# Designing a minibinder against a Devosia CdiI protein

The target is a CdiI immunity protein domain-containing protein from an unclassified Devosia.

Target sequence: MIQSRAPKIFYKFADNVRDATPNYDSSNEEMILWGLSKFYGSNRQAELLELATCLRQMLGGQFTDEELNRFYTASDANIKYSDPSLLRAFLDDAVVIVERELT

Starting binder: LRPNEVRVISDNVKAKLGEEVWIQVGRKFVRPTVTAAGPDFVTYLPDSAERAAELAAAFRALEAKDPNFRVETPQ

Here is the predicted structure of the unmutated complex.
Amino acid sequence: MIQSRAPKIFYKFADNVRDATPNYDSSNEEMILWGLSKFYGSNRQAELLELATCLRQMLGGQFTDEELNRFYTASDANIKYSDPSLLRAFLDDAVVIVERELT
Amino acid sequence: LRPNEVRVISDNVKAKLGEEVWIQVGRKFVRPTVTAAGPDFVTYLPDSAERAAELAAAFRALEAKDPNFRVETPQ
Repeated sequence: MIQSRAPKIFYKFADNVRDATPNYDSSNEEMILWGLSKFYGSNRQAELLELATCLRQMLGGQFTDEELNRFYTASDANIKYSDPSLLRAFLDDAVVIVERELT
Repeated sequence: LRPNEVRVISDNVKAKLGEEVWIQVGRKFVRPTVTAAGPDFVTYLPDSAERAAELAAAFRALEAKDPNFRVETPQ
């Protein structure tokens, strides 16, 4: 499947994470929590649910590591991954954390 | 290449000379500066020999499994 864009909620999350300033010892969880902190107000739960749904669909096996990386680099992200598989690992962690925030 | 520089050669790289980027290496983030950039390469300079070694090792692991990706180091 060739798709030029991911859902808007994915790019909102990715753009939120862009502003994080990681340190050498920063964790994926710290970066993800920073990104989720930008979803606020009465719509927070709905947007987090939309994000979790989006991430599960993207990680459901239809995209290669390289395809996921292309969606991600279409954002203005200034965080690079030395290996595209690290992006998938980051997104896998994000699903866990978003679902934790929903409960 | 100058000491601690790591060059990546790939047709899928883009960077601006002088920018700082965060590169995730395993569970760590390395923050090199771009010291040279061209249409198919980027040269990174991390802030220490230790960070350079970590970055180089990570990119060499990718080089071993991706035929379109090469790494150069000063030695």

All structures and outcomes here come from computation, and none has been measured in an experiment.

## 1. L62→R

Binder L62 lies in the helix and has no known partners, since the starting design cannot be reliably placed on the target. What does arginine do here?

The mutant ranks far higher and becomes the template. R62 forms a salt bridge with target E66 and rests against target P84. A long, positive side chain probably helps fix the binder's position.

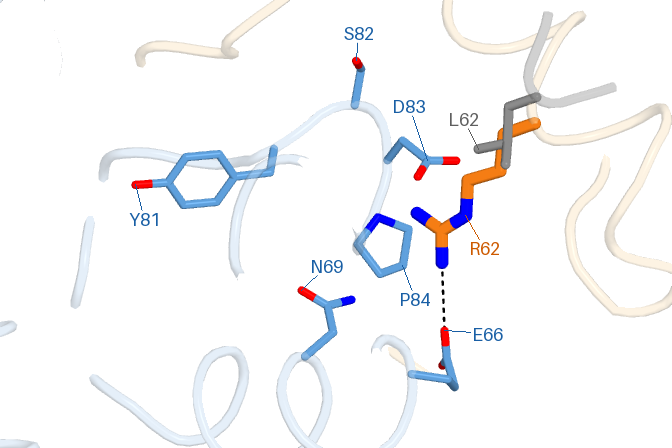
L62→R near target E66 and P84, with the old side chain gray, the new one orange and target residues blue. Dashes in these pictures mark polar contacts in a single prediction; the text counts only contacts that most of the models share.

## 2. R51→K

In the same helix, R51 lies against target Y24. Can lysine stand in for it?

Predicted affinity falls, and the template stays. K51 still meets the tyrosine, but binder W22 loses contacts with target P22 and N78. Arginine's flat tip may suit the ring better, though the contacts do not show why the loss appears elsewhere.

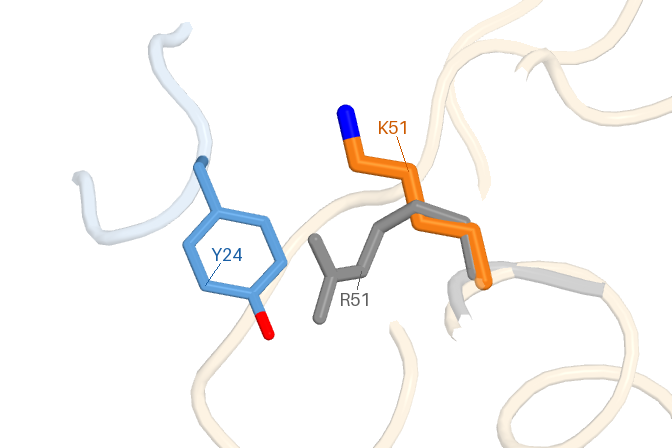
R51→K beside target Y24.

## 3. K14→Y + F29→Y

Loop residue K14 touches target T73, hydrogen-bonds to the backbone of A74 and S75, and pairs with D76. On the binder's third strand, F29 contacts target P22, S26 and M31. How do two tyrosines fare?

The modelled interface deteriorates sharply. Y14 keeps only a backbone bond to target K80, and Y29 loses target M31. The missing lysine network is a plausible cause, but either substitution could contribute.

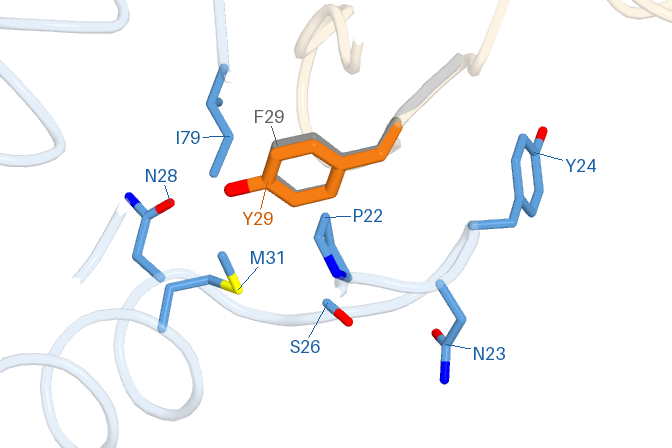
F29→Y among target P22, Y24, S26 and M31.

## 4. R62→Y + K65→V

These helix residues form salt bridges, R62 with target E66 and K65 with target D83. What happens without their charges?

This mutant ranks lower. Y62 hydrogen-bonds to target E66 and lies against D83 and P84, while V65 finds no lasting partner. Neutral contacts seem an incomplete replacement on this acidic patch.

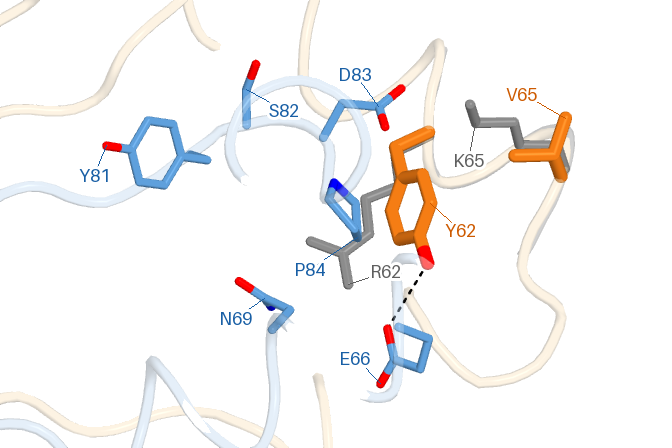
R62→Y + K65→V near target E66, D83 and P84.

## 5. N12→W

Loop residue N12 nestles against target R70 and T73 and hydrogen-bonds to the latter. Would a large ring serve here?

Predicted affinity falls steeply. W12 only grazes target N69, and binder K14 loses its bonds to target A74 and S75. Asparagine's small amide probably holds the loop in register.

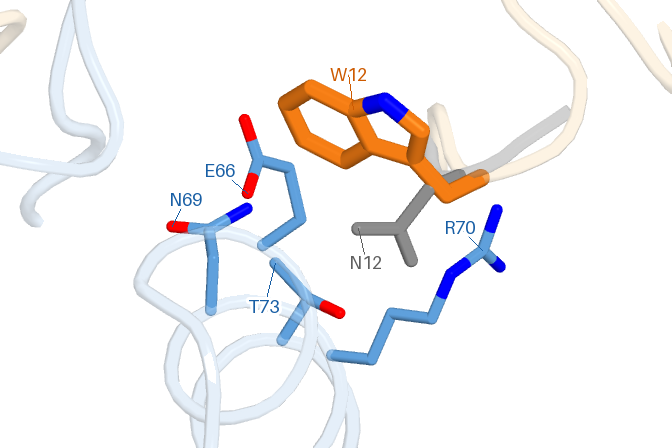
N12→W near target N69, R70 and T73.

## 6. F59→N + R62→E

In the helix, F59 leans on target S82, while R62 pairs with target E66. What follows from a polar side chain and a reversed charge?

The mutant ranks far lower, with no dependable placement on the target. E62 would likely repel target E66, although losing the phenylalanine may matter too.

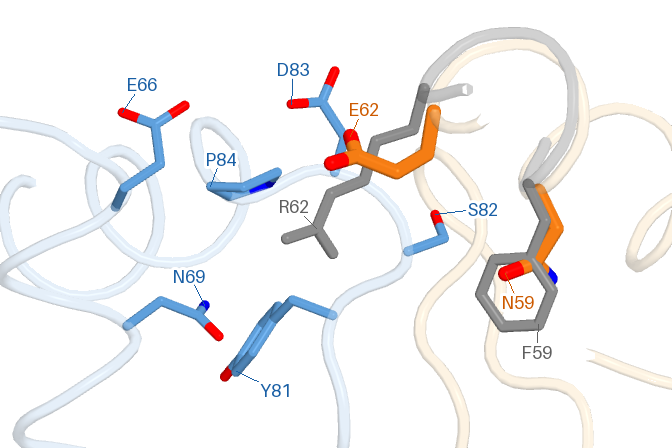
F59→N + R62→E near target E66, S82 and P84.

## 7. Q24→N

On the binder's second strand, Q24 pairs through its backbone with target K80 and S82, and contacts Y81 and L86. Does one methylene matter?

The modelled interface deteriorates greatly. N24 keeps the pairing and bonds to target N28, but no longer reaches L86. The binder shifts, and its D11 and N12 lose target R70. Glutamine's length appears to help seat the strand.

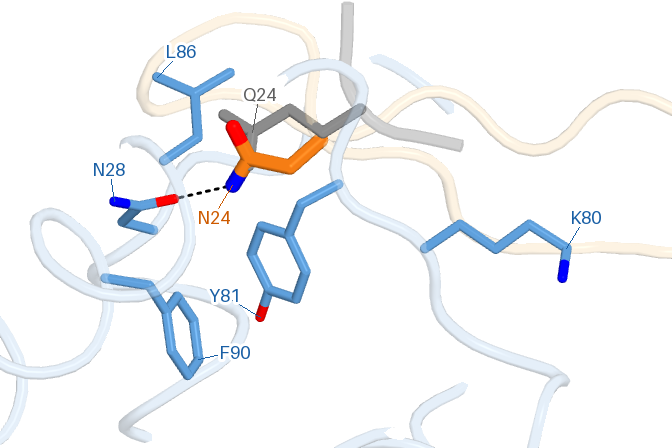
Q24→N among target N28, Y81 and L86.

## 8. K14→R + R62→F

K14 grips the target from T73 to D76, and R62 meets target E66 and P84. How does this pair of replacements rank?

It comes out far lower. R14 reproduces lysine's contacts, whereas F62 lies against target D83 and P84 without a salt bridge. Suspicion therefore falls on position 62, though neither substitution is tested alone.

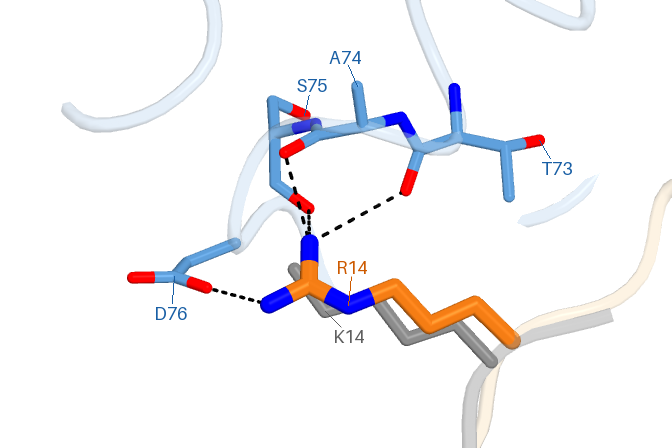
K14→R beside target T73, A74, S75 and D76.

## 9. W22→M

On the second strand, W22 covers target T21, P22, N78 and I79, hydrogen-bonds to the P22 backbone, and pairs with N78 and K80. Can a flexible hydrophobic chain do that job?

Predicted affinity falls a long way. M22 retains target P22, I79 and K80 but gives up T21 and N78, and binder D11 and N12 lose contacts too. Methionine is probably too narrow for this surface.

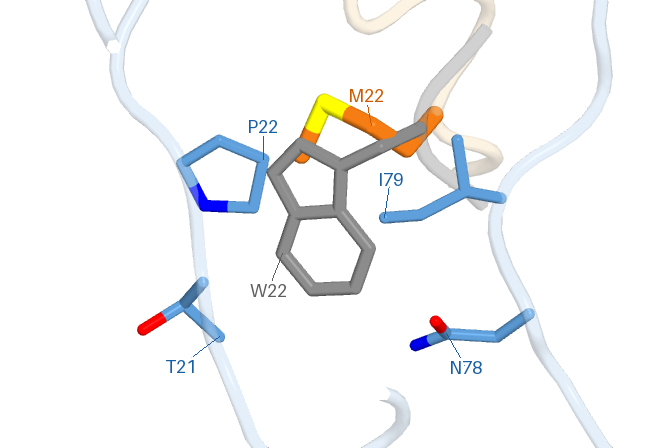
W22→M among target T21, P22, N78 and I79.

## 10. K28→W

K28, on the third strand, lies against target Y24. What if an aromatic ring faces that tyrosine?

The mutant ranks far lower and has no trustworthy docked position. Bulk, or the loss of positive charge near target D25, could be responsible.

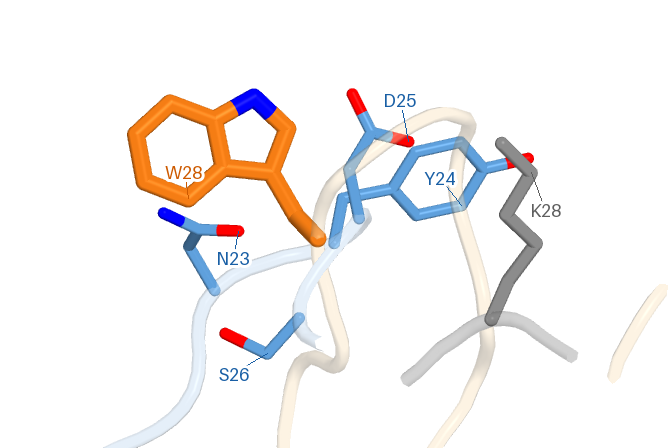
K28→W laid onto the template's pose, near target Y24 and D25.

## 11. F29→M + E54→N

F29 contacts target P22, S26 and M31 and pairs with the Y24 backbone, while helix residue E54 hydrogen-bonds to that tyrosine. How do methionine and asparagine compare?

The modelled interface deteriorates badly, leaving no convincing pose. Both substitutions may loosen the hold on the target loop around Y24, and their effects cannot be separated.

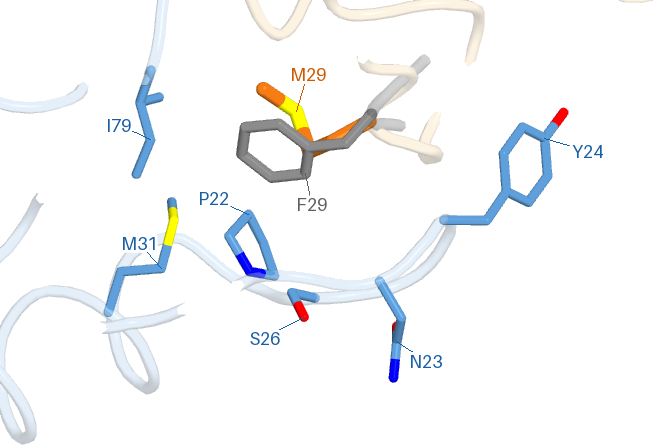
F29→M laid onto the template's pose, near target P22, Y24, S26 and M31.

## 12. V13→L + W22→I

Loop residue V13 just brushes target T73, while W22 spans target T21, P22, N78 and I79. What do these aliphatic replacements bring?

Predicted affinity falls. L13 has no persistent contact, and I22, like methionine, lets go of target T21 and N78. The repeated pattern suggests that position 22 needs a broader side chain.

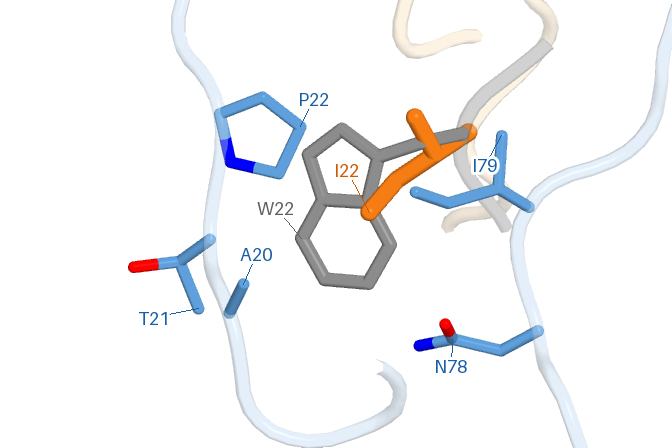
W22→I among target T21, P22, N78 and I79.

## 13. K65→P

K65 reaches from the helix to target D83. What does proline do in its place?

This mutant ranks far lower. The salt bridge disappears with nothing to replace it, and proline may also disturb the helix that carries R62.

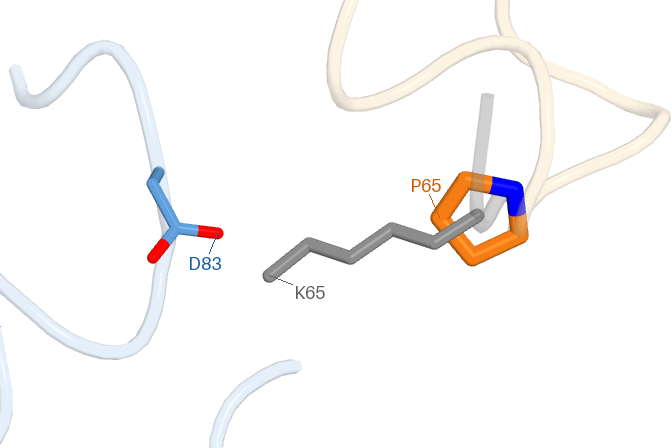
K65→P near target D83.

## 14. N12→T

N12 contacts target R70 and hydrogen-bonds to T73. Is another small polar residue equivalent?

The modelled interface deteriorates markedly. T12 makes no stable contact, and binder D11 and K14 lose bonds to the target as well. Since tryptophan also fares poorly, asparagine's particular reach and geometry seem to count.

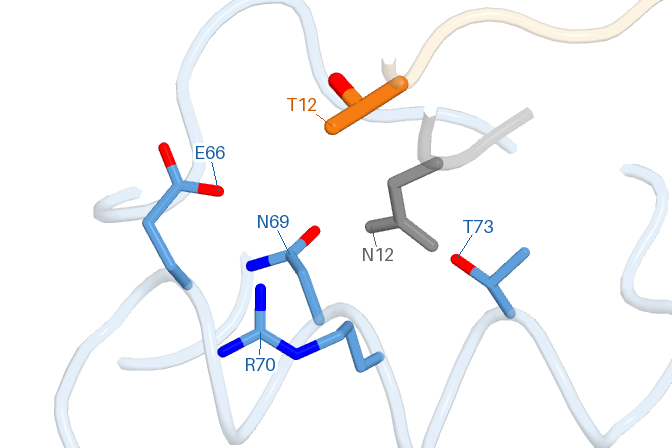
N12→T near target R70 and T73.

## 15. K16→R + D47→E

Neither of these loop residues holds a steady contact with the target. Can charge-preserving substitutions there change anything?

Predicted affinity rises, and this mutant becomes the template. Neither new side chain has a steady partner in this model, so the contacts leave the gain unexplained.

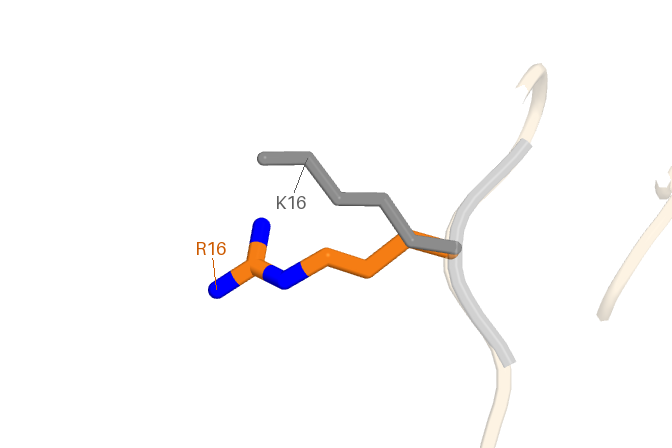
K16→R, with no target residue close enough to draw.

## 16. W22→F + P32→S

W22 covers target T21, P22, N78 and I79, while P32, on the third strand, has no regular partner. What comes of a smaller ring and a serine?

The modelled interface improves, and both substitutions join the template. Unlike methionine and isoleucine, F22 keeps target T21 and N78. It gives up I79, which binder F29 now touches, and the hydrogen bond to P22. A flat ring seems to be what matters, although S32, still without a partner, may share the credit.

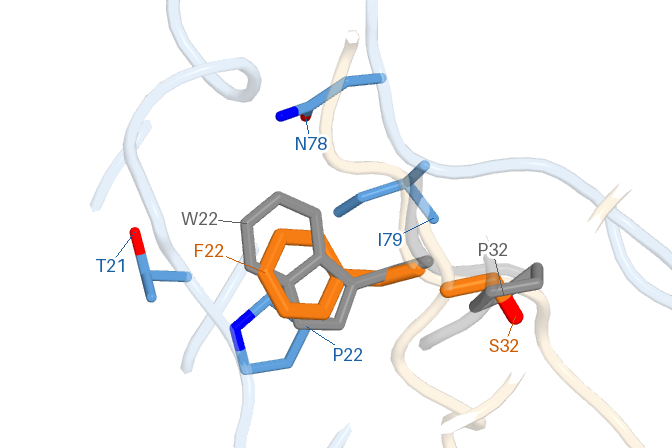
W22→F + P32→S, shown with target T21, P22, N78 and I79.

## 17. E20→Y + V25→A

On the second strand, E20 bonds through its backbone to target N78, and V25 skims target S82. How much do their side chains matter?

The ranking is essentially unchanged, so the template stays. Y20 and A25 make only glancing contact with the same partners, while binder E19 loses target R18 and binder I23 loses target S82. Both positions appear fairly tolerant.

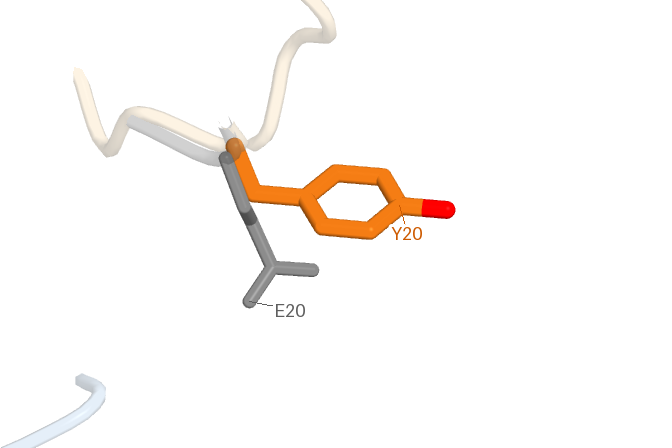
E20→Y, with no target residue near enough to show.

## 18. E19→W + I23→D

Along that strand, E19 forms a salt bridge with target R18, and I23 rests on target K80 and S82. What happens when the acid moves to position 23 and tryptophan takes its place?

Predicted affinity falls drastically, and no reliable pose remains. The previous mutant loses the salt bridge at little cost, which points toward aspartate, a poor strand former. Tryptophan's bulk could also be at fault.

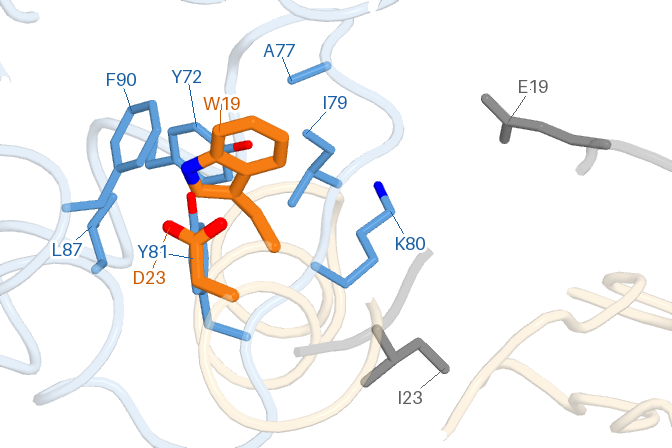
E19→W + I23→D laid onto the template's pose, near target I79, K80 and Y81.

## What this target wants

The best design is mutant 16, carrying K16→R + W22→F + P32→S + D47→E + L62→R. It ranks far above the start, and its interface is predicted with confidence.

Final binder: LRPNEVRVISDNVKARLGEEVFIQVGRKFVRSTVTAAGPDFVTYLPESAERAAELAAAFRAREAKDPNFRVETPQ

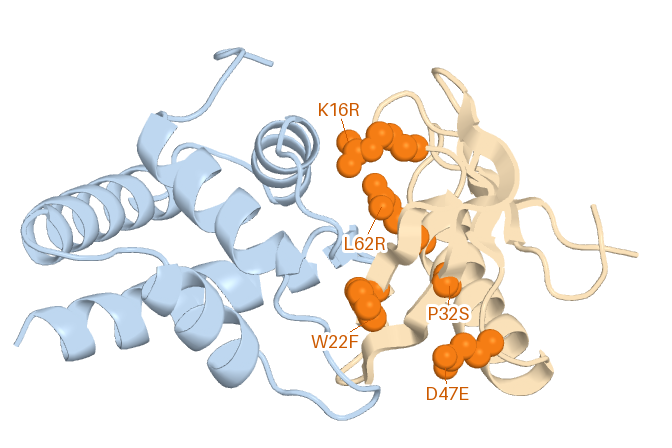
The final complex, with the target pale blue, the binder pale orange and the side chains that differ from the start as orange spheres.

The predictions favor a binder strand paired with target N78, K80 and S82. It does best with an aromatic ring at 22, glutamine's reach at 24 and, less certainly, a hydrophobic residue at 23.

In the binder's helix, they favor positive side chains at 62 and 65, facing target E66 and D83. In its loop, they favor asparagine at 12 against target T73 and lysine at 14 to bond with the backbone just beyond it. D11 and R16 add salt bridges to target R70 and D76 in the final model. Around target Y24, the preferred binder residues are K28, F29, R51 and E54, though F29 and E54 are only tested alongside other substitutions.

The models argue against removing the helix's positive charges, putting proline at 65, placing tryptophan at 12 or 28, or using an aliphatic chain at 22. Even conservative substitutions at 12, 24 and 51 lower predicted affinity, while positions 20 and 25 seem to leave room for change.